# Side-chain swaps in a nanobody directed at NESP55

The target was neuroendocrine-specific golgi family protein P55 (NESP55) from Methylobacteriaceae, possibly a single domain of it.

Target sequence: MREFLVSFHKVVSDDTGHDHRVLQQSVLVRADSNAAALVEAKTLFCRQRGIGDWSLRADTCDIAEIADLAA

Starting nanobody, numbered sequentially along the chain: EVQLLESGGGEVQPGGSLRLSCAASGFTFSSAHLSWYRQAPGKQREWVSTILSAGITIYAESVKGRFTISRDNAKNTLYLQMSSLRAEDTAVYYCAKAVGRTLVIGPGAKTENYWGQGTLVTVKP

Computed backbone of the complex, before any changes:
């Protein structure tokens, strides 16, 4: 069972016109694949917010396997 | 049984520093993901920082660059080094461990946690 960190950000422009990523949520999930981890994380993100589509509250969704980050 | 005991709180002047500790027992510490939360008077408890068992650290925007989370697996102890303290950092700080295997981190994140009793940090205005 592999462990993944799935992170949701909004992109916000500052006064100088540069974009910044503001974390909305990270989810640590155990799954057999990237695809399975993304489905679980997106489902939880939506459920906690009462929405049907994660892109209503975030601009990006990124995934990393914990083993790759620790290496 | 999971036990978490915070210490190190106190009064400090703005710009000052404190180190909080959380003594842990009842679980395999080195395999756990651990967090600090805080609750200011009249506010909801908010996530501050998380350290994963692999050593990866994640911080709330309001504390980045000022707070450092760390762990000592030999002592079963979680730490929060706080510096450049401000009046808005005044709160009861809680050590937390997620009850289940899924961990949710970030502003407004809802995770069921085991909690310690808390330690009060007061930054004088």
């Amino acid at each position: 069972m592999r462990e993944f960190l799935v992170s949701f950000h909004k992109v916000v422009s500052d006064d100088t016109g540069h974009d910044h990523r503001v974390l909305q949520q990270s989810v640590l999930v155990r799954a057999d694949s990237n695809a399975a981890a993304l489905v679980e994380a997106k489902t939880l993100f939506c459920r906690q917010r009462g929405i049907g589509d994660w892109s209503l509250r975030a601009d990006t969704c990124d995934i990393a396997e914990i083993a790759d980050l620790a290496a | 049984e999971v036990q978490l005991l915070e210490s190190g709180g106190g009064e400090v002047q703005p710009g000052g520093s404190l180190r909080l500790s959380c003594a842990a027992s009842g679980f395999t510490f080195s395999s756990a993901h651990l967090s600090w939360y805080r609750q200011a008077p009249g506010k909801q408890r908010e996530w501050v920082s998380t350290i994963l068992s692999a050593g990866i650290t994640i911080y709330a925007e309001s504390v980045k660059g000022r707070f450092t989370i760390s762990r000592d697996n030999a002592k079963n102890t979680l730490y929060l080094q706080m510096s450049s303290l401000r009046a808005e950092d005044t709160a009861v700080y809680y050590c937390a461990k997620a009850v289940g295997r899924t961990l949710v981190i970030g502003p407004g994140a809802k995770t069921e946690n085991y909690w310690g009793q808390g330690t009060l940090v007061t930054v004088k205005p």

All structures, and all judgments of whether a swap raised, lowered or preserved binding, were computed rather than measured.

## Contacts around the target's Ser26 and Leu28

Once p.His33Tyr and p.Ile105Thr were made, the predicted interaction with the target was severely undermined. In the starting binder, His33 of CDR1 hydrogen-bonded to target Glu3 and rested against target Leu28, while Ile105 of CDR3 paired backbone to backbone with target Ser26. The candidate could not be placed reliably on the target, and neither swap could be blamed alone. The starting design remained the current lead.

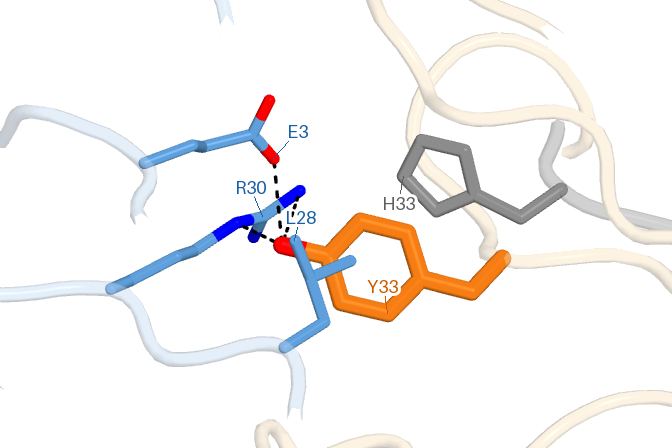
The p.His33Tyr swap, with the old side chain gray, the new one orange, and target Glu3, Leu28 and Arg30 blue. Dashes in these pictures mark polar contacts in a single prediction; a bond that most other predictions lack is treated as absent in the text.

Following p.Ile56Phe and p.Leu103Tyr, the binder was predicted to bind about as strongly as before. In CDR2, Phe56 kept the contact with target Leu69 but exchanged target Ile66 for Leu5. Binder Tyr103 preserved both the packing and the backbone hydrogen bond with target Leu28. Both rings were apparently accommodated, but neither was carried forward.

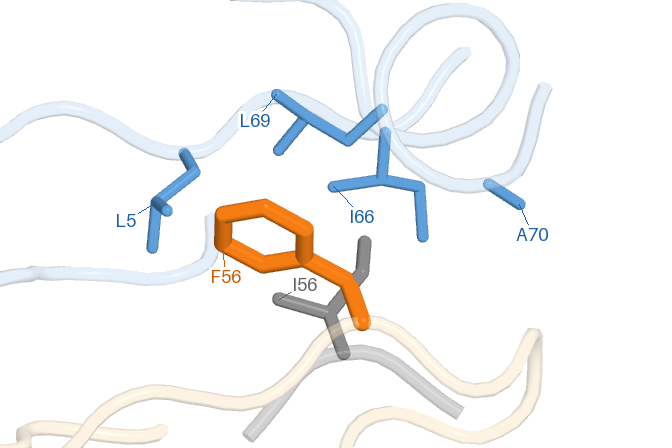
The p.Ile56Phe swap beside target Leu5, Ile66, Leu69 and Ala70.

The binder was next changed by p.Leu52Arg and p.Leu103Phe, and what followed was a large impairment of modelled binding. Both original leucines had lain against target Leu28, whereas the candidate had no dependable bound arrangement. Since position 103 had just tolerated a ring, a charge beside the target's leucine was the likelier cause, although this was not tested separately.

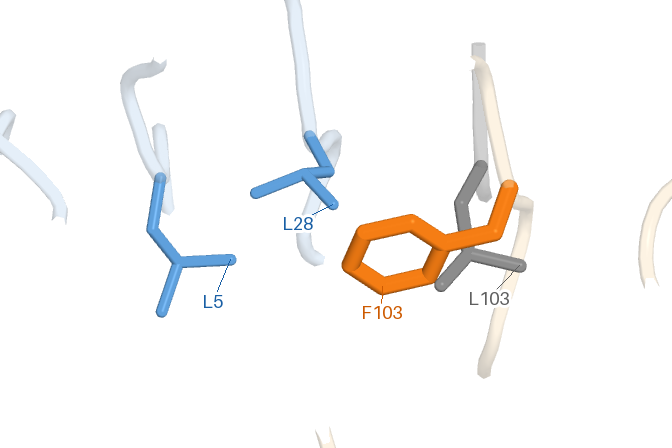
The p.Leu103Phe swap, laid onto the earlier design's pose, with target Leu5 and Leu28.

For the candidate carrying p.Val104Ile and p.Ile105Thr, the interface was predicted to bind worse. Binder residue 104 stayed against target Gln25 but shifted from target Leu44 to Gln48. Binder Thr105 retained the backbone bond and packing with target Ser26. With that pairing intact, the cost plausibly came from extra bulk at 104, reduced hydrophobicity at 105, or both.

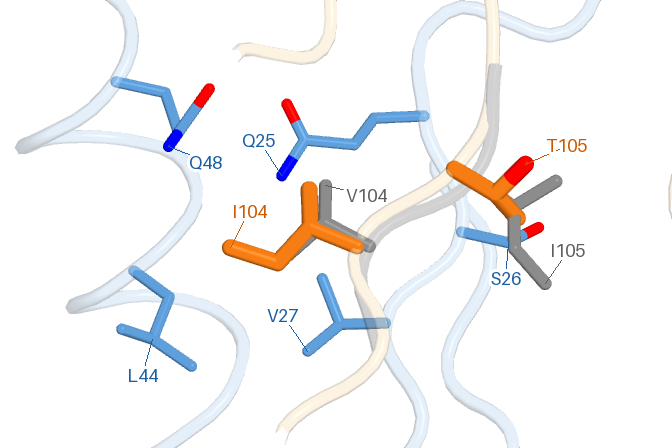
The p.Val104Ile and p.Ile105Thr swaps with target Gln25, Ser26, Val27, Leu44 and Gln48.

## The target's Arg30 and the surface around Leu5

The pair p.Arg101Ser and p.Glu112Asp was evaluated for its effect on binding, and the computed call was neutral. Binder Arg101 had sat near the like charge of target Arg30, whereas Ser101 only grazed target Leu28. Binder residue 112 made no lasting contact in either form. Removing the apparent repulsion brought no evident benefit, and the current lead was kept.

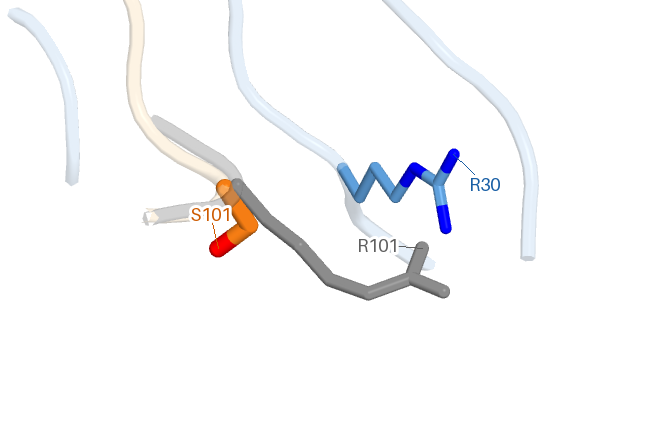
The p.Arg101Ser swap near target Arg30.

With p.Ile58Tyr and p.Pro107Tyr in place, the modelled interaction was greatly weakened. Binder Ile58 had leaned on target Leu5, and binder Pro107 had brushed target Leu23, Gln24 and Arg49. No trustworthy complex emerged, so crowding by either ring, or loss of proline's restraint on the loop, remained conjecture.

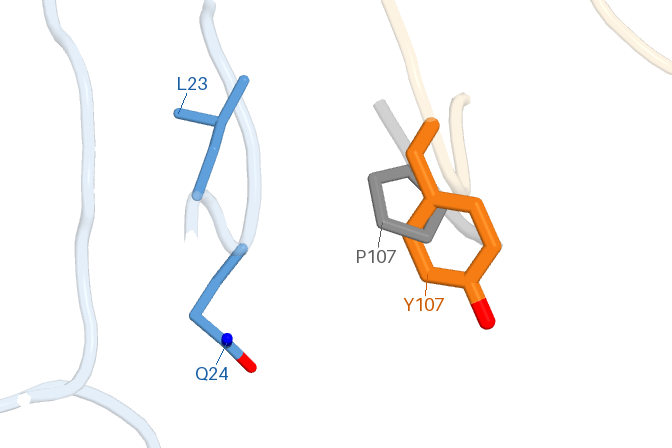
The p.Pro107Tyr swap near target Leu23 and Gln24.

Following p.Ser31Asp and p.Arg101Ser, the binder was expected to bind about as well as the current lead. Binder residue 31 had no persistent target contact before or after, and Ser101 removed the charge near target Arg30 without finding a partner. Binder Val104 gained contact with target Val27, but the candidate was not retained.

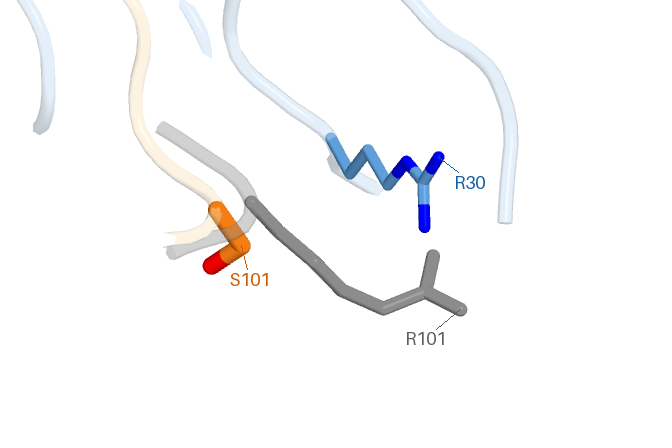
Target Arg30 shown with the p.Arg101Ser swap.

The binder was then changed by p.Ile56Tyr and p.Arg101Ser, and predicted binding was enhanced. Binder Tyr56 lay against target Leu5 and Leu69, where isoleucine had met Ile66 and Leu69. Binder Val104 moved from target Leu44 to Val27, and binder Leu52 loosened from target Leu28. Because Ser101 had appeared in two neutral candidates, the tyrosine probably contributed, although it was never tried alone. This candidate became the current lead.

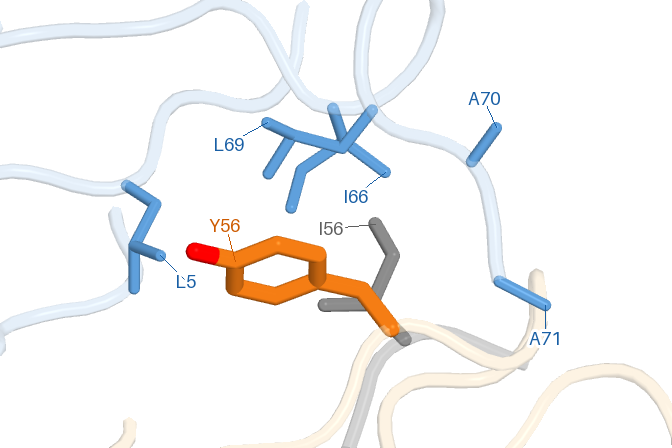
The p.Ile56Tyr swap among target Leu5, Ile66, Leu69, Ala70 and Ala71.

## CDR2 at the target helix and CDR3 along the strand

For the p.Leu52Val and p.Tyr56Val candidate, the modelled interface bound worse. Binder Val52 settled against target Leu28, which leucine had only skimmed. Binder Val56 gave up target Leu5 and contacted the helical Ile66, Leu69 and Ala70. These reasonable hydrophobic contacts did not explain the decline.

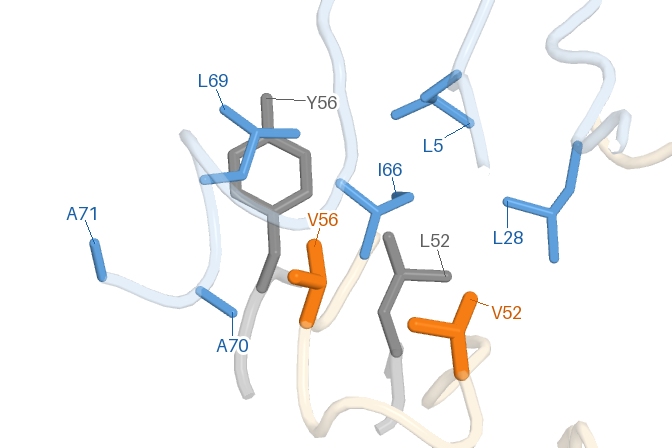
The p.Tyr56Val and p.Leu52Val swaps with target Leu5, Leu28, Ile66, Leu69 and Ala70.

When p.Leu103Tyr and p.Ile105Tyr were evaluated, the prediction was strongly unfavorable. The original residues had formed backbone bonds with target Leu28 and Ser26, respectively, but the candidate found no convincing placement. Tyr103 had been tolerated earlier, which suggested difficulty with a ring at 105 or with two rings so close together.

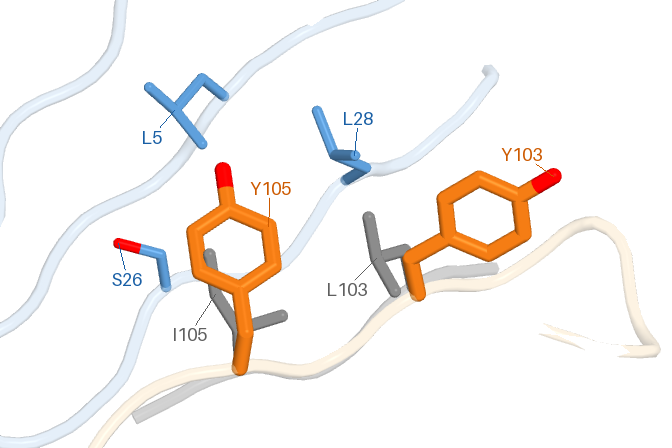
The p.Ile105Tyr and p.Leu103Tyr swaps with target Leu5, Ser26 and Leu28.

Once p.Ala54Asp and p.Thr102Met were made, the predicted interaction was badly undermined. Binder Ala54 had lacked a stable contact, while binder Thr102 had lightly touched target Val27, Leu28, Val29, Glu40 and Leu44. Methionine may have been too long for that space, but without a reliable complex the new aspartate could not be excluded as the cause.

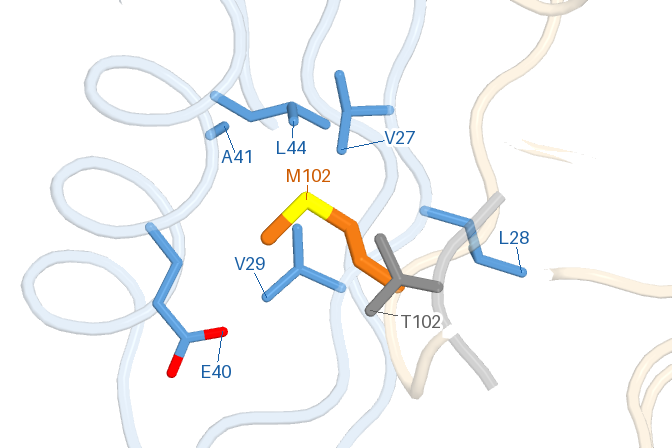
The p.Thr102Met swap among target Val27, Leu28, Val29, Glu40, Ala41 and Leu44.

Following p.Leu52Val and p.Leu103Ile, the binder was predicted to bind more strongly. Binder Val52 turned glancing contacts with target Leu28 and Ile66 into firm packing, and Ile103 kept the backbone bond and packing with target Leu28. Binder Ile105 also reached that leucine and Thr102 hydrogen-bonded to target Glu40, although Val104 lost target Val27 and Lys110 lost its backbone bond to target Gln48. Beta-branched side chains favor extended backbones, which may have suited the strand pairing. Both swaps entered the current lead.

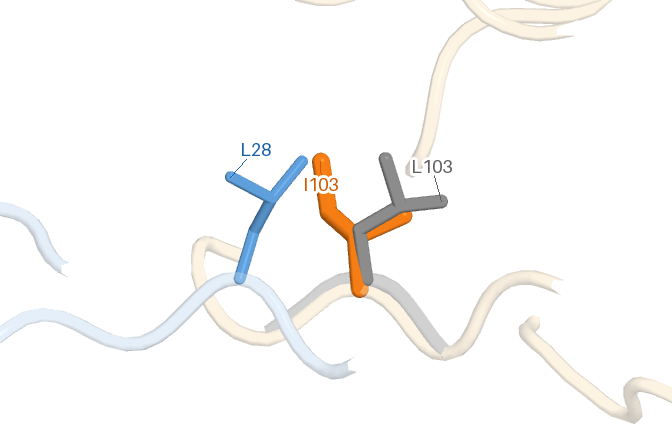
The p.Leu103Ile swap against target Leu28.

The binder was changed by p.Tyr56Val and p.Asn113Tyr, and the computed result was enhanced binding. Binder Val56 again left target Leu5 to lie against Ile66, Leu69 and Ala70, while binder residue 113 had no regular contact in either form. Binder Thr102 gained packing with target Val29, and the backbones of binder Pro107 and Lys110 bonded to target Gln25 and Gln48, respectively. Losses included the bond from binder His33 to target Glu3. Since Val56 had earlier appeared in a weaker candidate, the gain may have depended on its new surroundings or on an indirect effect of Tyr113. Both swaps were carried forward.

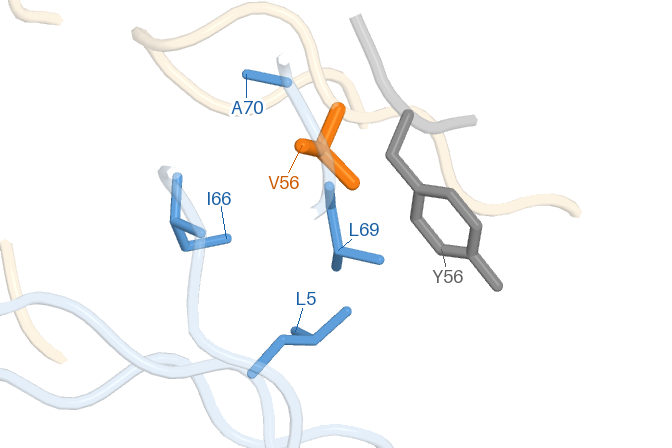
The p.Tyr56Val swap beside target Leu5, Ile66, Leu69 and Ala70.

## Contacts near the target's Glu3, Glu40 and Gln48

For the p.Ser53Arg and p.Lys110Thr candidate, the interface was predicted to bind far worse. Binder Ser53 had scarcely reached target Glu3, whereas Arg53 formed salt bridges with target Glu3 and Asp68 and bonded to the target backbone at Ile66 and Ala67. However, binder Val56 lost its packing against the helix, and Thr110 lacked lysine's hydrogen bonds to target Gln48. The new polar contacts apparently could not repay those losses.

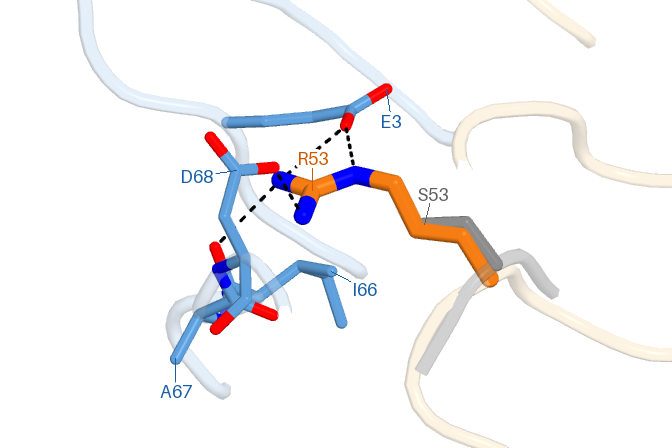
The p.Ser53Arg swap, with the old binder laid onto the new pose, near target Glu3, Ile66, Ala67 and Asp68.

The swaps p.Thr102Asp and p.Pro107Phe were evaluated together, and the computed call was strongly unfavorable. Binder Asp102 still touched target Val29 and added a bond to the backbone of target Arg30, but it brought a negative charge close to target Glu40. Binder Phe107 kept the backbone bond to target Gln25. Charge repulsion and a less constrained loop were both plausible causes.

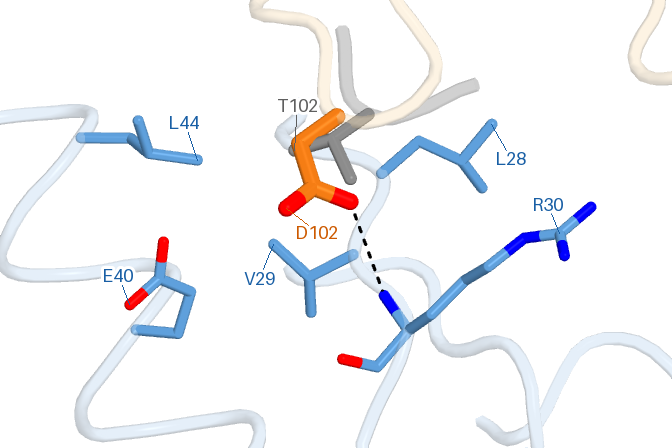
The p.Thr102Asp swap with target Leu28, Val29, Arg30, Glu40 and Leu44.

Once p.Thr102Val and p.Val104Asn were introduced, the modelled interaction was much weaker. Binder Val102 maintained contact with target Val29 but lacked threonine's hydroxyl. Binder Asn104 hydrogen-bonded to target Gln25 while losing target Val27, and binder Pro107 no longer bonded to target Gln25. Burying an amide in place of valine may have cost more than the new bond returned.

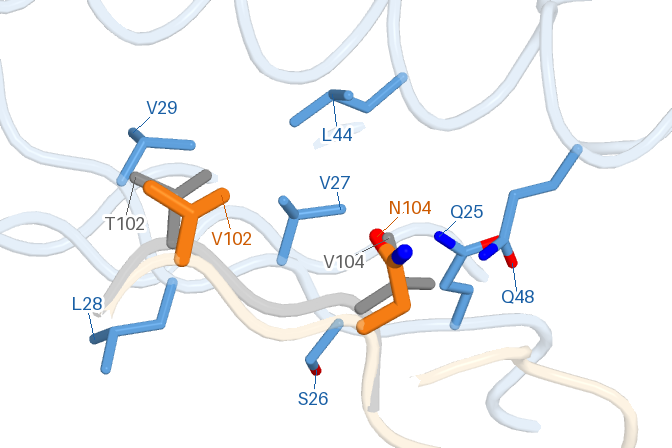
The p.Val104Asn and p.Thr102Val swaps with target Gln25 through Val29, Leu44 and Gln48.

Following p.His33Asn and p.Ala109Pro, the binder was expected to bind far more weakly. Binder Asn33 stayed against target Leu28 and restored a bond to target Glu3, and Pro109 engaged target Gln48, which alanine had hardly touched. Meanwhile, binder Trp47, Thr102 and Val104 lost their packing with target Leu23, Val29 and Gln48, respectively. The local gains seemed to come at the expense of the wider fit.

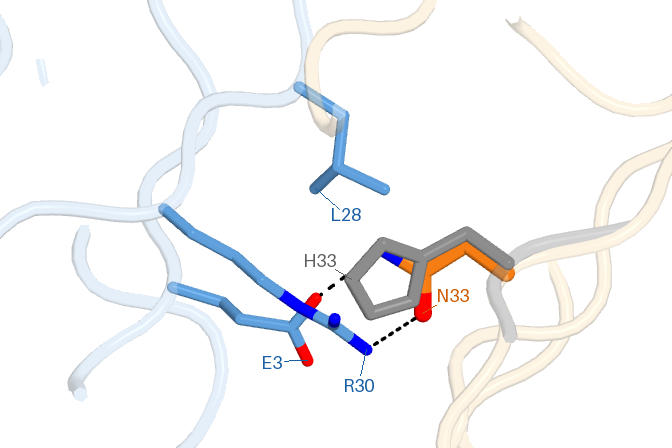
The p.His33Asn swap, with the old binder laid onto the new pose, near target Glu3, Leu28 and Arg30.

The binder was changed by p.Val52Leu and p.Val104Leu, and a large impairment of predicted binding followed. Binder Leu52 still met target Leu28, but Leu104 kept only target Val27, losing Gln25 and Gln48. The bond from binder Pro107 to target Gln25 also disappeared, as did the packing of binder Thr102 with target Val29. The longer side chains may have displaced CDR3, and the current lead was unchanged.

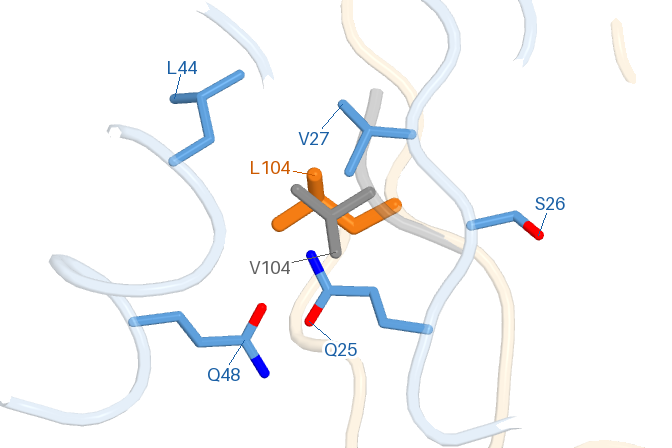
The p.Val104Leu swap with target Gln25, Ser26, Val27, Leu44 and Gln48.

## The interface as a whole

The best design carried p.Leu52Val, p.Ile56Val, p.Arg101Ser, p.Leu103Ile and p.Asn113Tyr. It was predicted to bind far better than the starting nanobody, through a confidently modelled interface.

Final sequence: EVQLLESGGGEVQPGGSLRLSCAASGFTFSSAHLSWYRQAPGKQREWVSTIVSAGVTIYAESVKGRFTISRDNAKNTLYLQMSSLRAEDTAVYYCAKAVGSTIVIGPGAKTEYYWGQGTLVTVKP

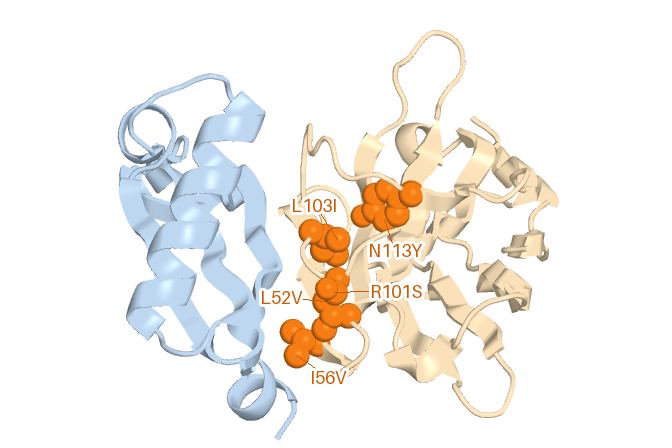
The whole final complex, with the target pale blue, the binder pale orange, and side chains that differ from the start as orange spheres.

The predictions favored a CDR3 paired with the target strand, with binder Ile103 and Ile105 bonded to the backbones of target Leu28 and Ser26. Compact, beta-branched side chains suited binder positions 102 to 105, while Pro107 and Lys110 supplied bonds to target Gln25 and Gln48. Around this segment, binder His33 and Val52 covered target Leu28, Trp47 met target Leu23, and Ile58 met target Leu5. Binder position 56 accepted valine or an aromatic ring against the helix, depending on context.

The predictions disfavored candidates that placed charge at binder positions 52 or 102, enlarged Val104 or made it polar, or replaced His33, Thr102, Ile105 or Pro107. Because every swap came with a partner, these preferences remained inferences. More broadly, the models favored preserving strand pairing and close nonpolar packing over adding hydrogen bonds or salt bridges at their expense.